Client: The target is a dUTPase from Bacillota: MNWNELFQMQQRLDQRIQAEHGLEDADLFSKKVLALLVELGELANETRCFKFWSLKPAKEQQVILEEYVDGLHFILSLGLEKSLYYQGALGVENGPVDTTEQFQNVFSSVHLFQESPTQAHYEQLFTAFLQLGITLGFTELEIQEAYYKKNEVNHQRQEEGY

My starting nanobody is: EVQLVESGGGLVQAGGSLRLSCAASGRTSGTFGMGWFRQAPGKERTFVARIWLRYGISYYADSVKGRFTISRDNAKNTVYLQMNSLKPEDTAIYYCAALVLDSGGTIQDYWGQGTQVTVSS

Predicted starting complex, target first:
């Protein structure tokens, strides 16, 4: 799968949003970090993985995939903000790991990236997020296709002035 | 609504080439992805190739990578599948599909009627 194409798609959407809101010269890094943290919390809520006190089932896989892709949007956008791209140097494990632990790994990776936005820390963040997707039961193809669909919805919202 | 009409199927010898066309008509303005699927006799329909129209980004099934090329002509609302180095295993009904985003933000799938491709050994 070619993750570089997703960076291209995200760049066009980000440039459109920034132009339409007069933000071309704005530093949006801190706001994007907060947005990612919010999306990760929403994703965790949909999985219900940490709710040891409840027997309610997780949401449907399609709902979880859509929330996951909302997080992927900001993962890509954060990389673009710092001119960093996913290189695949660390690799991901085939198959699931513990869901709650993997969420914690992603949150830790966001913190490290915020403090020191290096290629190595971006690679760790992206890799941890992909491993979370695998743990939730998604293939890379499913993730990329869901991203493409969401990107088109986001373009339509900008055309309509959402 | 979008209507999809496939053409270009036929009989070809192994190693040969064919070019399939899929013409889209109707309310095509919301169409953002088009692609090809195929169904061999007694088998399930499987993915062949897709193009994302805004970006011109193409995907291929592993079994056709390097042999098939998907392309588009936006002026004619037409997508093509150039099939080279055809194998008997490529014998199938080829279906065009489109992803359309309606004005309410809902994604709809549309399918053509299919065109037969037969590759003789």
């Amino acid at each position: 799968m070619n993750w570089n194409e997703l960076f291209q798609m995200q760049q066009r959407l980000d440039q459109r949003i920034q132009a339409e809101h007069g933000l071309e010269d704005a530093d949006l890094f801190s706001k994007k970090v907060l947005a990612l943290l919010v999306e990760l919390g929403e994703l965790a809520n949909e999985t219900r993985c940490f709710k040891f006190w409840s027997l309610k089932p997780a949401k449907e896989q399609q709902v979880i995939l859509e929330e996951y892709v909302d997080g992927l949007h900001f993962i890509l956008s954060l990389g673009l903000e710092k001119s960093l791209y996913y290189q695949g140097a660390l690799g991901v494990e085939n198959g699931p790991v513990d869901t709650t632990e993997q969420f914690q790994n992603v949150f830790s990776s966001v913190h490290l990236f915020q403090e020191s936005p290096t290629q190595a820390h971006y690679e760790q963040l992206f890799t941890a997020f992909l491993q979370l997707g695998i743990t939730l039961g998604f293939t890379e193809l499913e993730i990329q296709e869901a991203y493409y669909k969401k990107n088109e919805v986001n373009h339509q919202r900008q055309e309509e002035g959402y | 609504e979008v209507q999809l009409v496939e053409s270009g199927g036929g009989l070809v010898q192994a190693g040969g080439s064919l070019r399939l066309s899929c013409a889209a008509s109707g309310r095509t303005s919301g169409t953002f992805g088009m692609g090809w699927f195929r169904q061999a006799p007694g088998k399930e329909r499987t993915f062949v190739a897709r193009i994302w129209l805004r970006y011109g980004i193409s995907y291929y099934a592993d079994s056709v990578k390097g042999r098939f090329t998907i392309s588009r002509d936006n002026a004619k609302n037409t997508v093509y599948l150039q099939m080279n180095s055809l194998k008997p295993e490529d014998t199938a009904i080829y279906y065009c599909a489109a992803l359309v985003l309606d004005s309410g933000g809902t994604i709809q799938d549309y399918w053509g009627q299919g065109t037969q491709v037969t590759v003789s050994s």

Where do the two meet?

Consultant: On a helical surface where target residues M9, L141, Y148 and V153 lie among charged ones, including R16, E145, K149 and E152. The nanobody uses all three CDRs, and I number it sequentially rather than by an antibody scheme. Every structure and binding effect here is a computer prediction, not a measurement. Each candidate is compared with the parent sequence, the best design so far.

Client: What happens with W52Y, I57F and S103G together?

Consultant: Predicted affinity decreases. In the parent sequence, W52 rests against target E145 and Y148, I57 against target E5 and M9, and S103 only grazes the surface. The candidate has no reliable placement, and the three swaps cannot be judged separately.

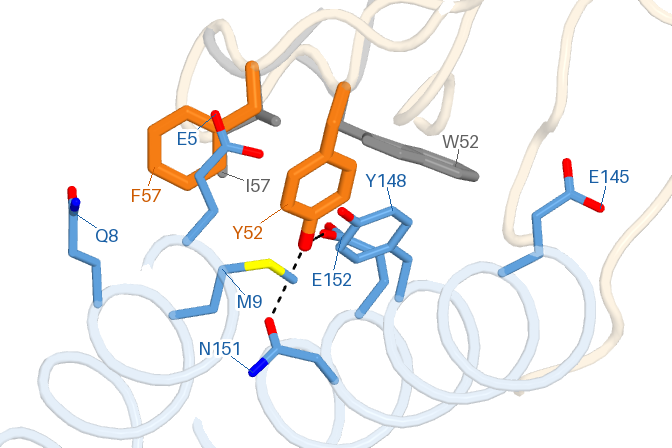
Binder swaps I57F and W52Y near target M9, E145 and Y148, with old side chains gray, new ones orange and target residues blue. The close-ups each come from a single predicted structure, whose polar contacts are dashed; the description keeps to bonds found in a majority of the models.

Client: And G30R, in CDR1?

Consultant: It is predicted to be tolerated, with no real gain. The glycine has no lasting contact, whereas arginine reaches target Q156 and forms a salt bridge with E160. Exposed ion pairs often contribute little, which may apply here. The parent sequence stays.

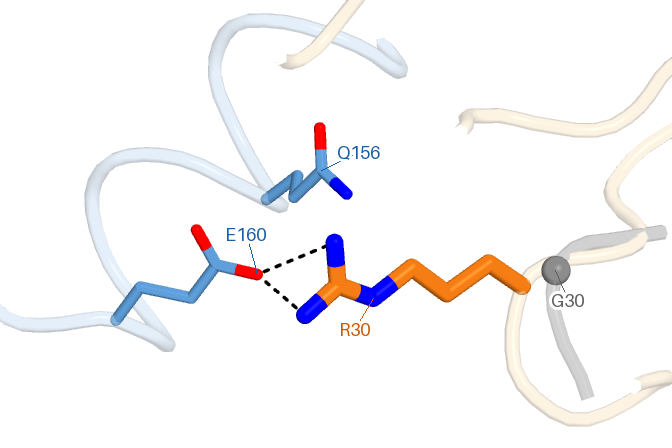
Binder swap G30R with target Q156 and E160.

Client: How about L101M with I107V, in CDR3?

Consultant: The pair is predicted to diminish binding sharply. L101 lies against target E152, V153 and Q156, and I107 against target K149. With both hydrophobic side chains altered, no dependable binding arrangement emerges.

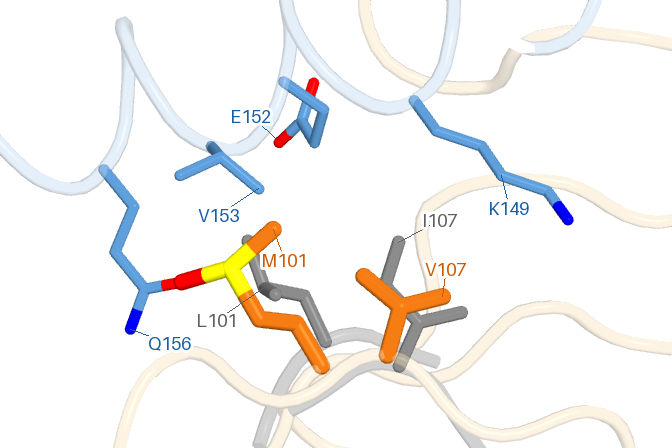
Binder swaps L101M and I107V with target K149, E152, V153 and Q156.

Client: What does L101M do alone?

Consultant: Predicted affinity again falls steeply, and the placement is uncertain, so this swap suffices without I107V. In this setting, branched leucine may fit beside target V153 better than the longer, more flexible methionine.

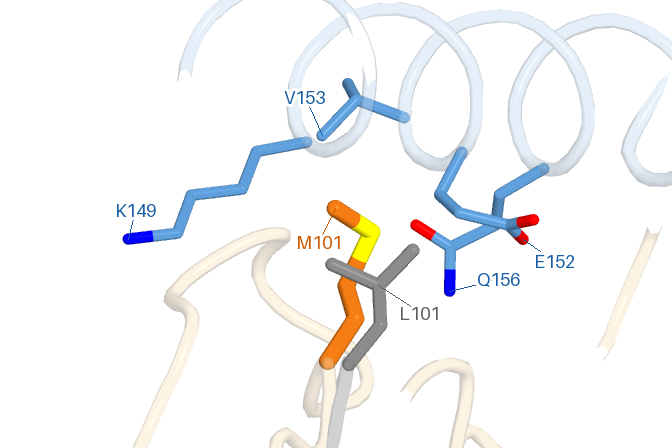
Binder swap L101M, laid onto the parent's pose, with target E152, V153 and Q156.

Client: What about F32Y?

Consultant: That is predicted to be very damaging. F32 sits against target K149 and E152. Tyrosine adds only a hydroxyl, which may lack room or a hydrogen-bond partner, though the modelled complex is too uncertain to tell.

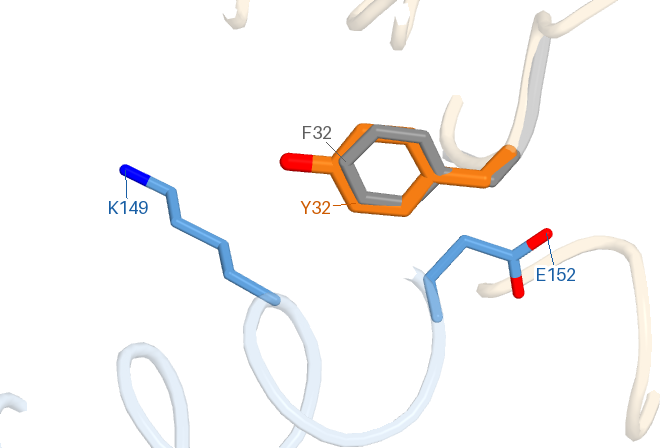
Binder swap F32Y with target K149 and E152.

Client: And R50K, in CDR2?

Consultant: It is predicted to impair binding. R50 forms a salt bridge with target E145, while the lysine candidate cannot be positioned with confidence. The charge is the same, so arginine's reach and forked hydrogen-bonding head probably matter.

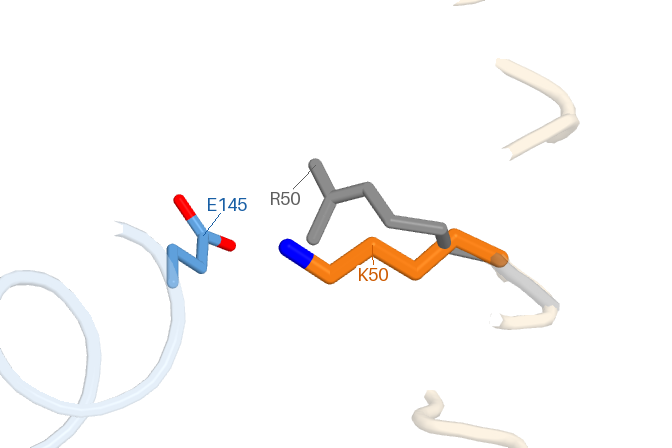
Binder swap R50K, laid onto the parent's pose, with target E145.

Client: How does Y59H fare?

Consultant: Predicted affinity increases, and this becomes the parent sequence. Y59 touches target L141, Q144 and Y148, hydrogen-bonding to the last two. Histidine keeps only the packing against Y148, but binder W52 gains contact with target K149, and binder I57 with target Y148. The smaller ring may let its neighbors settle better.

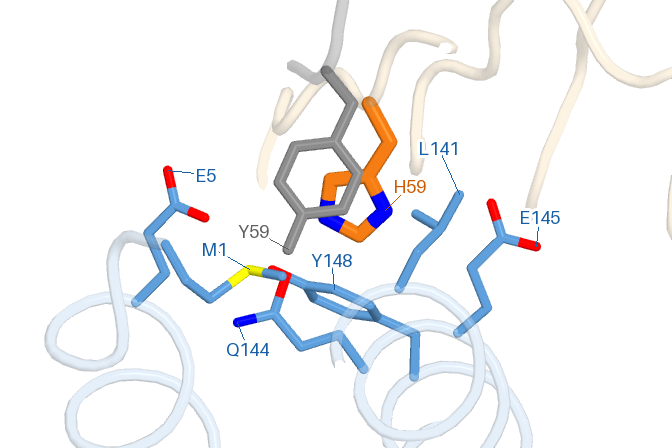
Binder swap Y59H with target L141, Q144 and Y148.

Client: What if I57V and H59V go in together?

Consultant: They are predicted to boost binding, and both are carried forward. V57 keeps isoleucine's contacts with target E5 and Y148, while V59 only brushes target L141 and Y148. Binder R54 also picks up a salt bridge to target E159. Compact side chains seem to suit this patch, though neither swap can take the credit alone.

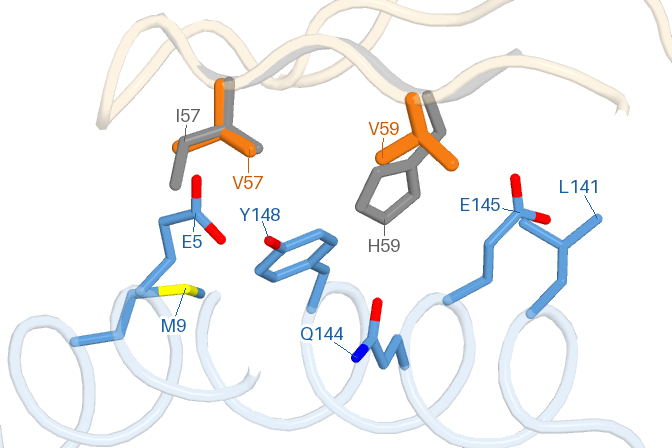
Binder swaps I57V and H59V with target E5, L141 and Y148.

Client: What about G33A with G104S?

Consultant: This pair is predicted to diminish binding, so it is dropped. Neither position holds a contact with the target, before or after. Binder W52 even gains a hydrogen bond to target E145, and binder V59 packs against target L141, so the contacts do not explain the loss.

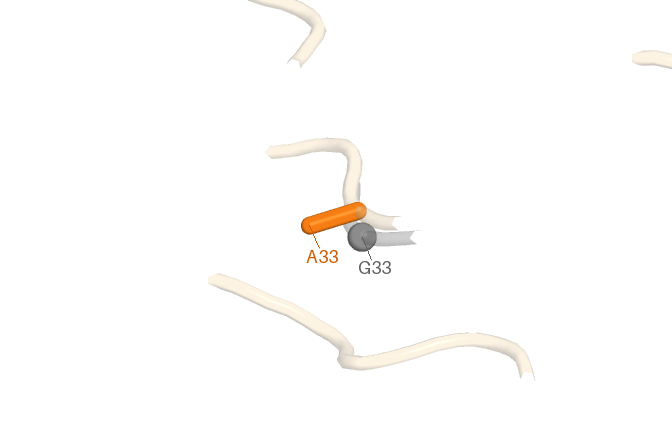
Binder swap G33A, with no target residue close enough to be drawn.

Client: And W52L, Y55N and V57R together?

Consultant: Predicted affinity drops greatly, with no trustworthy pose. W52 covers target E145, Y148 and K149. Y55 lies against target M9, R12 and N151 and hydrogen-bonds to N151 and H155, while V57 touches target E5 and Y148. Losing two aromatic rings probably removes much of the packing surface, but the added arginine could contribute too.

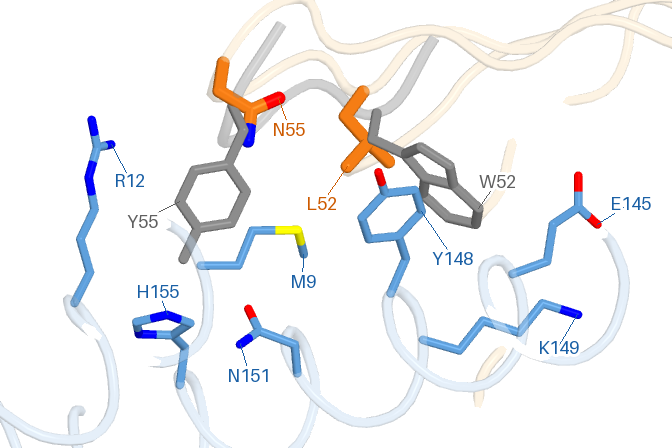
Binder swaps W52L and Y55N, laid onto the parent's pose, with target M9, E145, Y148 and N151.

Client: What does G104S do by itself?

Consultant: Predicted affinity is essentially unchanged, and the parent sequence stays. Neither glycine nor serine engages the target here. That points to G33A as the likelier problem in the earlier pair, perhaps because a methyl group disturbs the shape of CDR1.

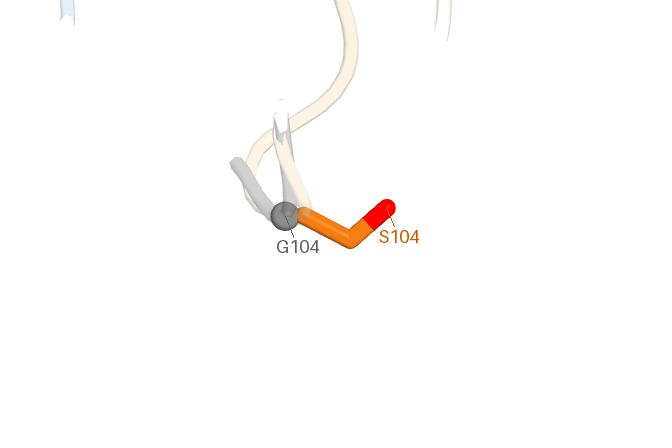
Binder swap G104S, with no target residue close enough to be drawn.

Client: And L101M combined with G104S?

Consultant: The combination is predicted to impair binding. Methionine touches target E152, V153 and Q156, just as leucine does, S104 stays clear, and binder V59 gains packing against target Y148. Nothing in those contacts accounts for the decline.

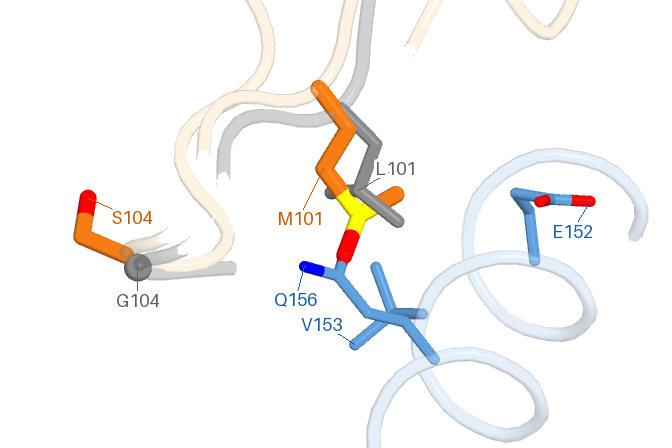
Binder swaps L101M and G104S with target E152, V153 and Q156.

Client: How about F32K with R54H?

Consultant: These are predicted to be highly damaging, and the placement becomes unreliable. F32 gives up a ring that rests on target K149 and E152 for a positive charge that K149 might repel. R54, although close to the like-charged target R16, forms salt bridges with target E152 and E159 and lies against H155. A mostly neutral histidine is unlikely to keep those bridges. Either swap could be responsible.

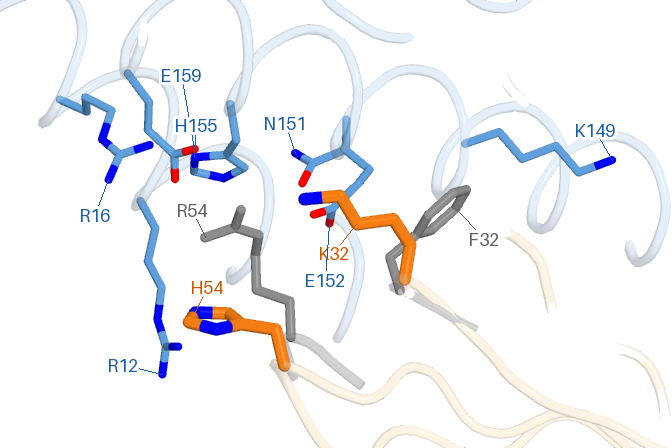
Binder swaps R54H and F32K, laid onto the parent's pose, with target R16, K149, E152 and E159.

Client: And F32H with R54K?

Consultant: Predicted affinity decreases steeply here too, without a credible pose. Keeping a ring at binder position 32 and a charge at 54 is not enough. Every candidate so far that makes position 32 more polar fares badly, suggesting a need for a nonpolar ring. The effect of R54K itself remains unresolved.

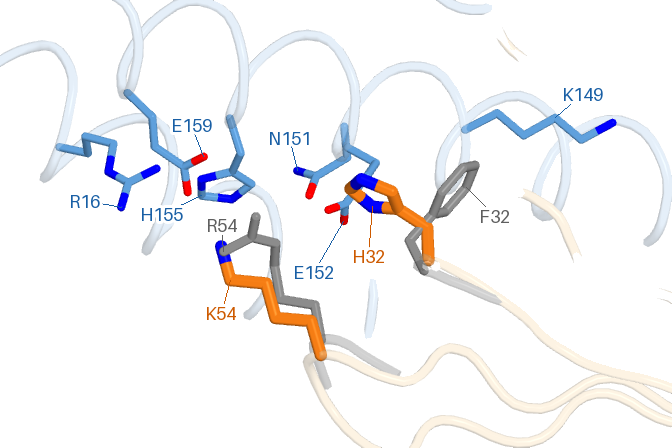
Binder swaps R54K and F32H, laid onto the parent's pose, with target R16, K149, E152 and E159.

Client: What about L101M alone on the current parent sequence?

Consultant: It is predicted to diminish binding. Target E152, V153 and Q156 remain its partners, so the contacts offer no explanation. The result does suggest that methionine accounts for the loss when paired with G104S.

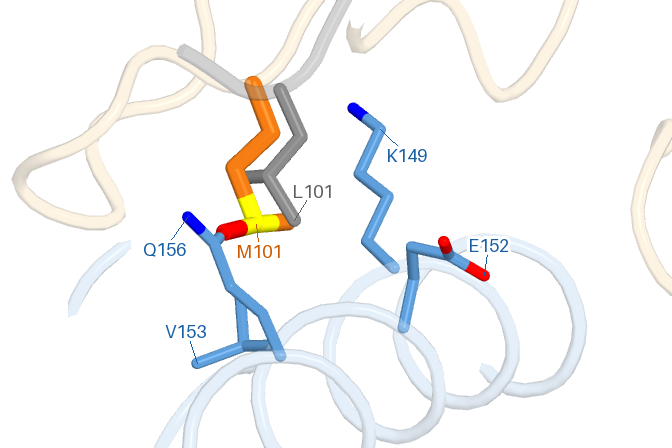
Binder swap L101M with target E152, V153 and Q156.

Client: What happens with R54Y, L101M and G104S together?

Consultant: This set is predicted to improve binding, and all three swaps enter the parent sequence. Y54 gives up arginine's salt bridges, keeps the packing against target H155 and makes a backbone hydrogen bond with target E152. It also removes the positive charge beside target R16.

The nanobody shifts. M101 now lies against target V153, Q156 and R157, and F32 moves from target K149 to V153. W52 gains a hydrogen bond to target E145 and packing against E152, while Y55 loses its hydrogen bonds to target N151 and H155. S104 still makes no contact.

Since L101M with G104S lowers predicted affinity on the same parent sequence, R54Y makes the difference in this combination. Relief of charge repulsion and a pose that accommodates methionine are plausible reasons.

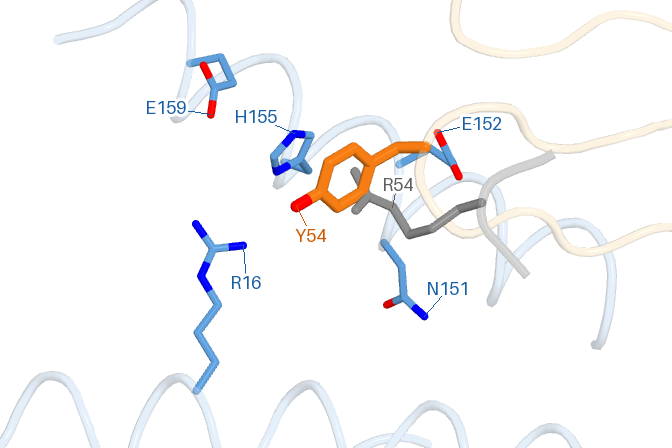
Binder swap R54Y with target R16, E152, H155 and E159.

Client: And Y54R with I107V?

Consultant: Predicted affinity decreases greatly, so the parent sequence stands. Arginine recovers the salt bridges to target E152 and E159, along with the proximity to R16. Binder position 107 moves from target V153 to K149, as does F32. Y55 regains its hydrogen bond to target H155 but loses contact with L13, and W52 loses its packing against target E152. This resembles a return to the earlier pose, although the two swaps' effects cannot be separated.

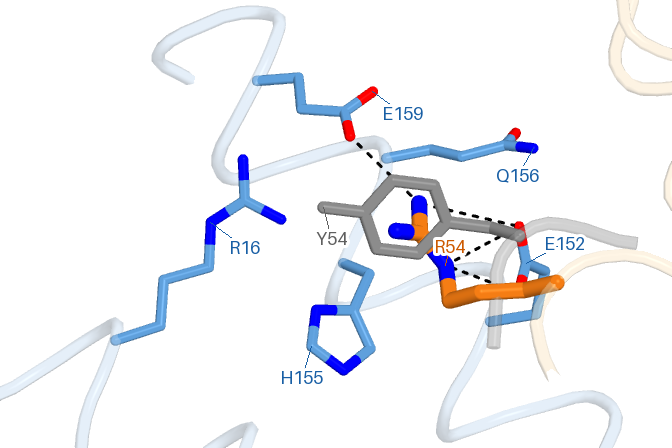
Binder swap Y54R with target R16, E152, H155 and E159.

Client: Which design comes out best overall?

Consultant: The one carrying R54Y, I57V, Y59V, L101M and G104S. Its predicted affinity is far higher than the starting nanobody's, and the modelled interface is moderately confident.

Its sequence is: EVQLVESGGGLVQAGGSLRLSCAASGRTSGTFGMGWFRQAPGKERTFVARIWLYYGVSVYADSVKGRFTISRDNAKNTVYLQMNSLKPEDTAIYYCAALVMDSSGTIQDYWGQGTQVTVSS

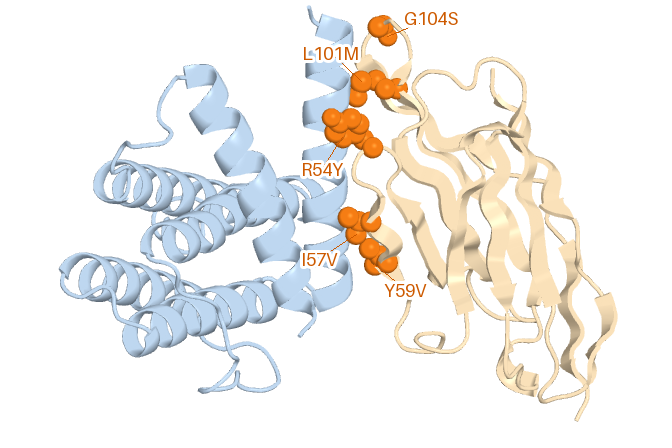
The whole final complex, with the target pale blue, the binder pale orange and side chains that differ from the start as orange spheres.

Client: So what does this target want from a binder?

Consultant: The predictions favor an aromatic core anchored by a salt bridge. Binder R50 pairs with target E145, and W52 spans target E145, Y148, K149 and E152. Binder Y55 covers target M9, R12 and L13, though the evidence for keeping it and W52 comes only from combined swaps.

They also favor a neutral tyrosine at binder position 54 against target H155, and compact valines at 57 and 59 beside target Y148. Binder F32, M101 and I107 form a hydrophobic cluster around target V153, while framework residue F47 rests on target L141 and E145.

They argue against polar replacements for binder F32, lysine at 50, probably alanine at 33, and methionine at 101 unless Y54 accompanies it. Extra polar contacts are no guarantee of a gain: the salt bridge from binder R30 leaves predicted affinity unchanged, and the favored design does without R54's salt bridges and Y59's hydrogen bonds.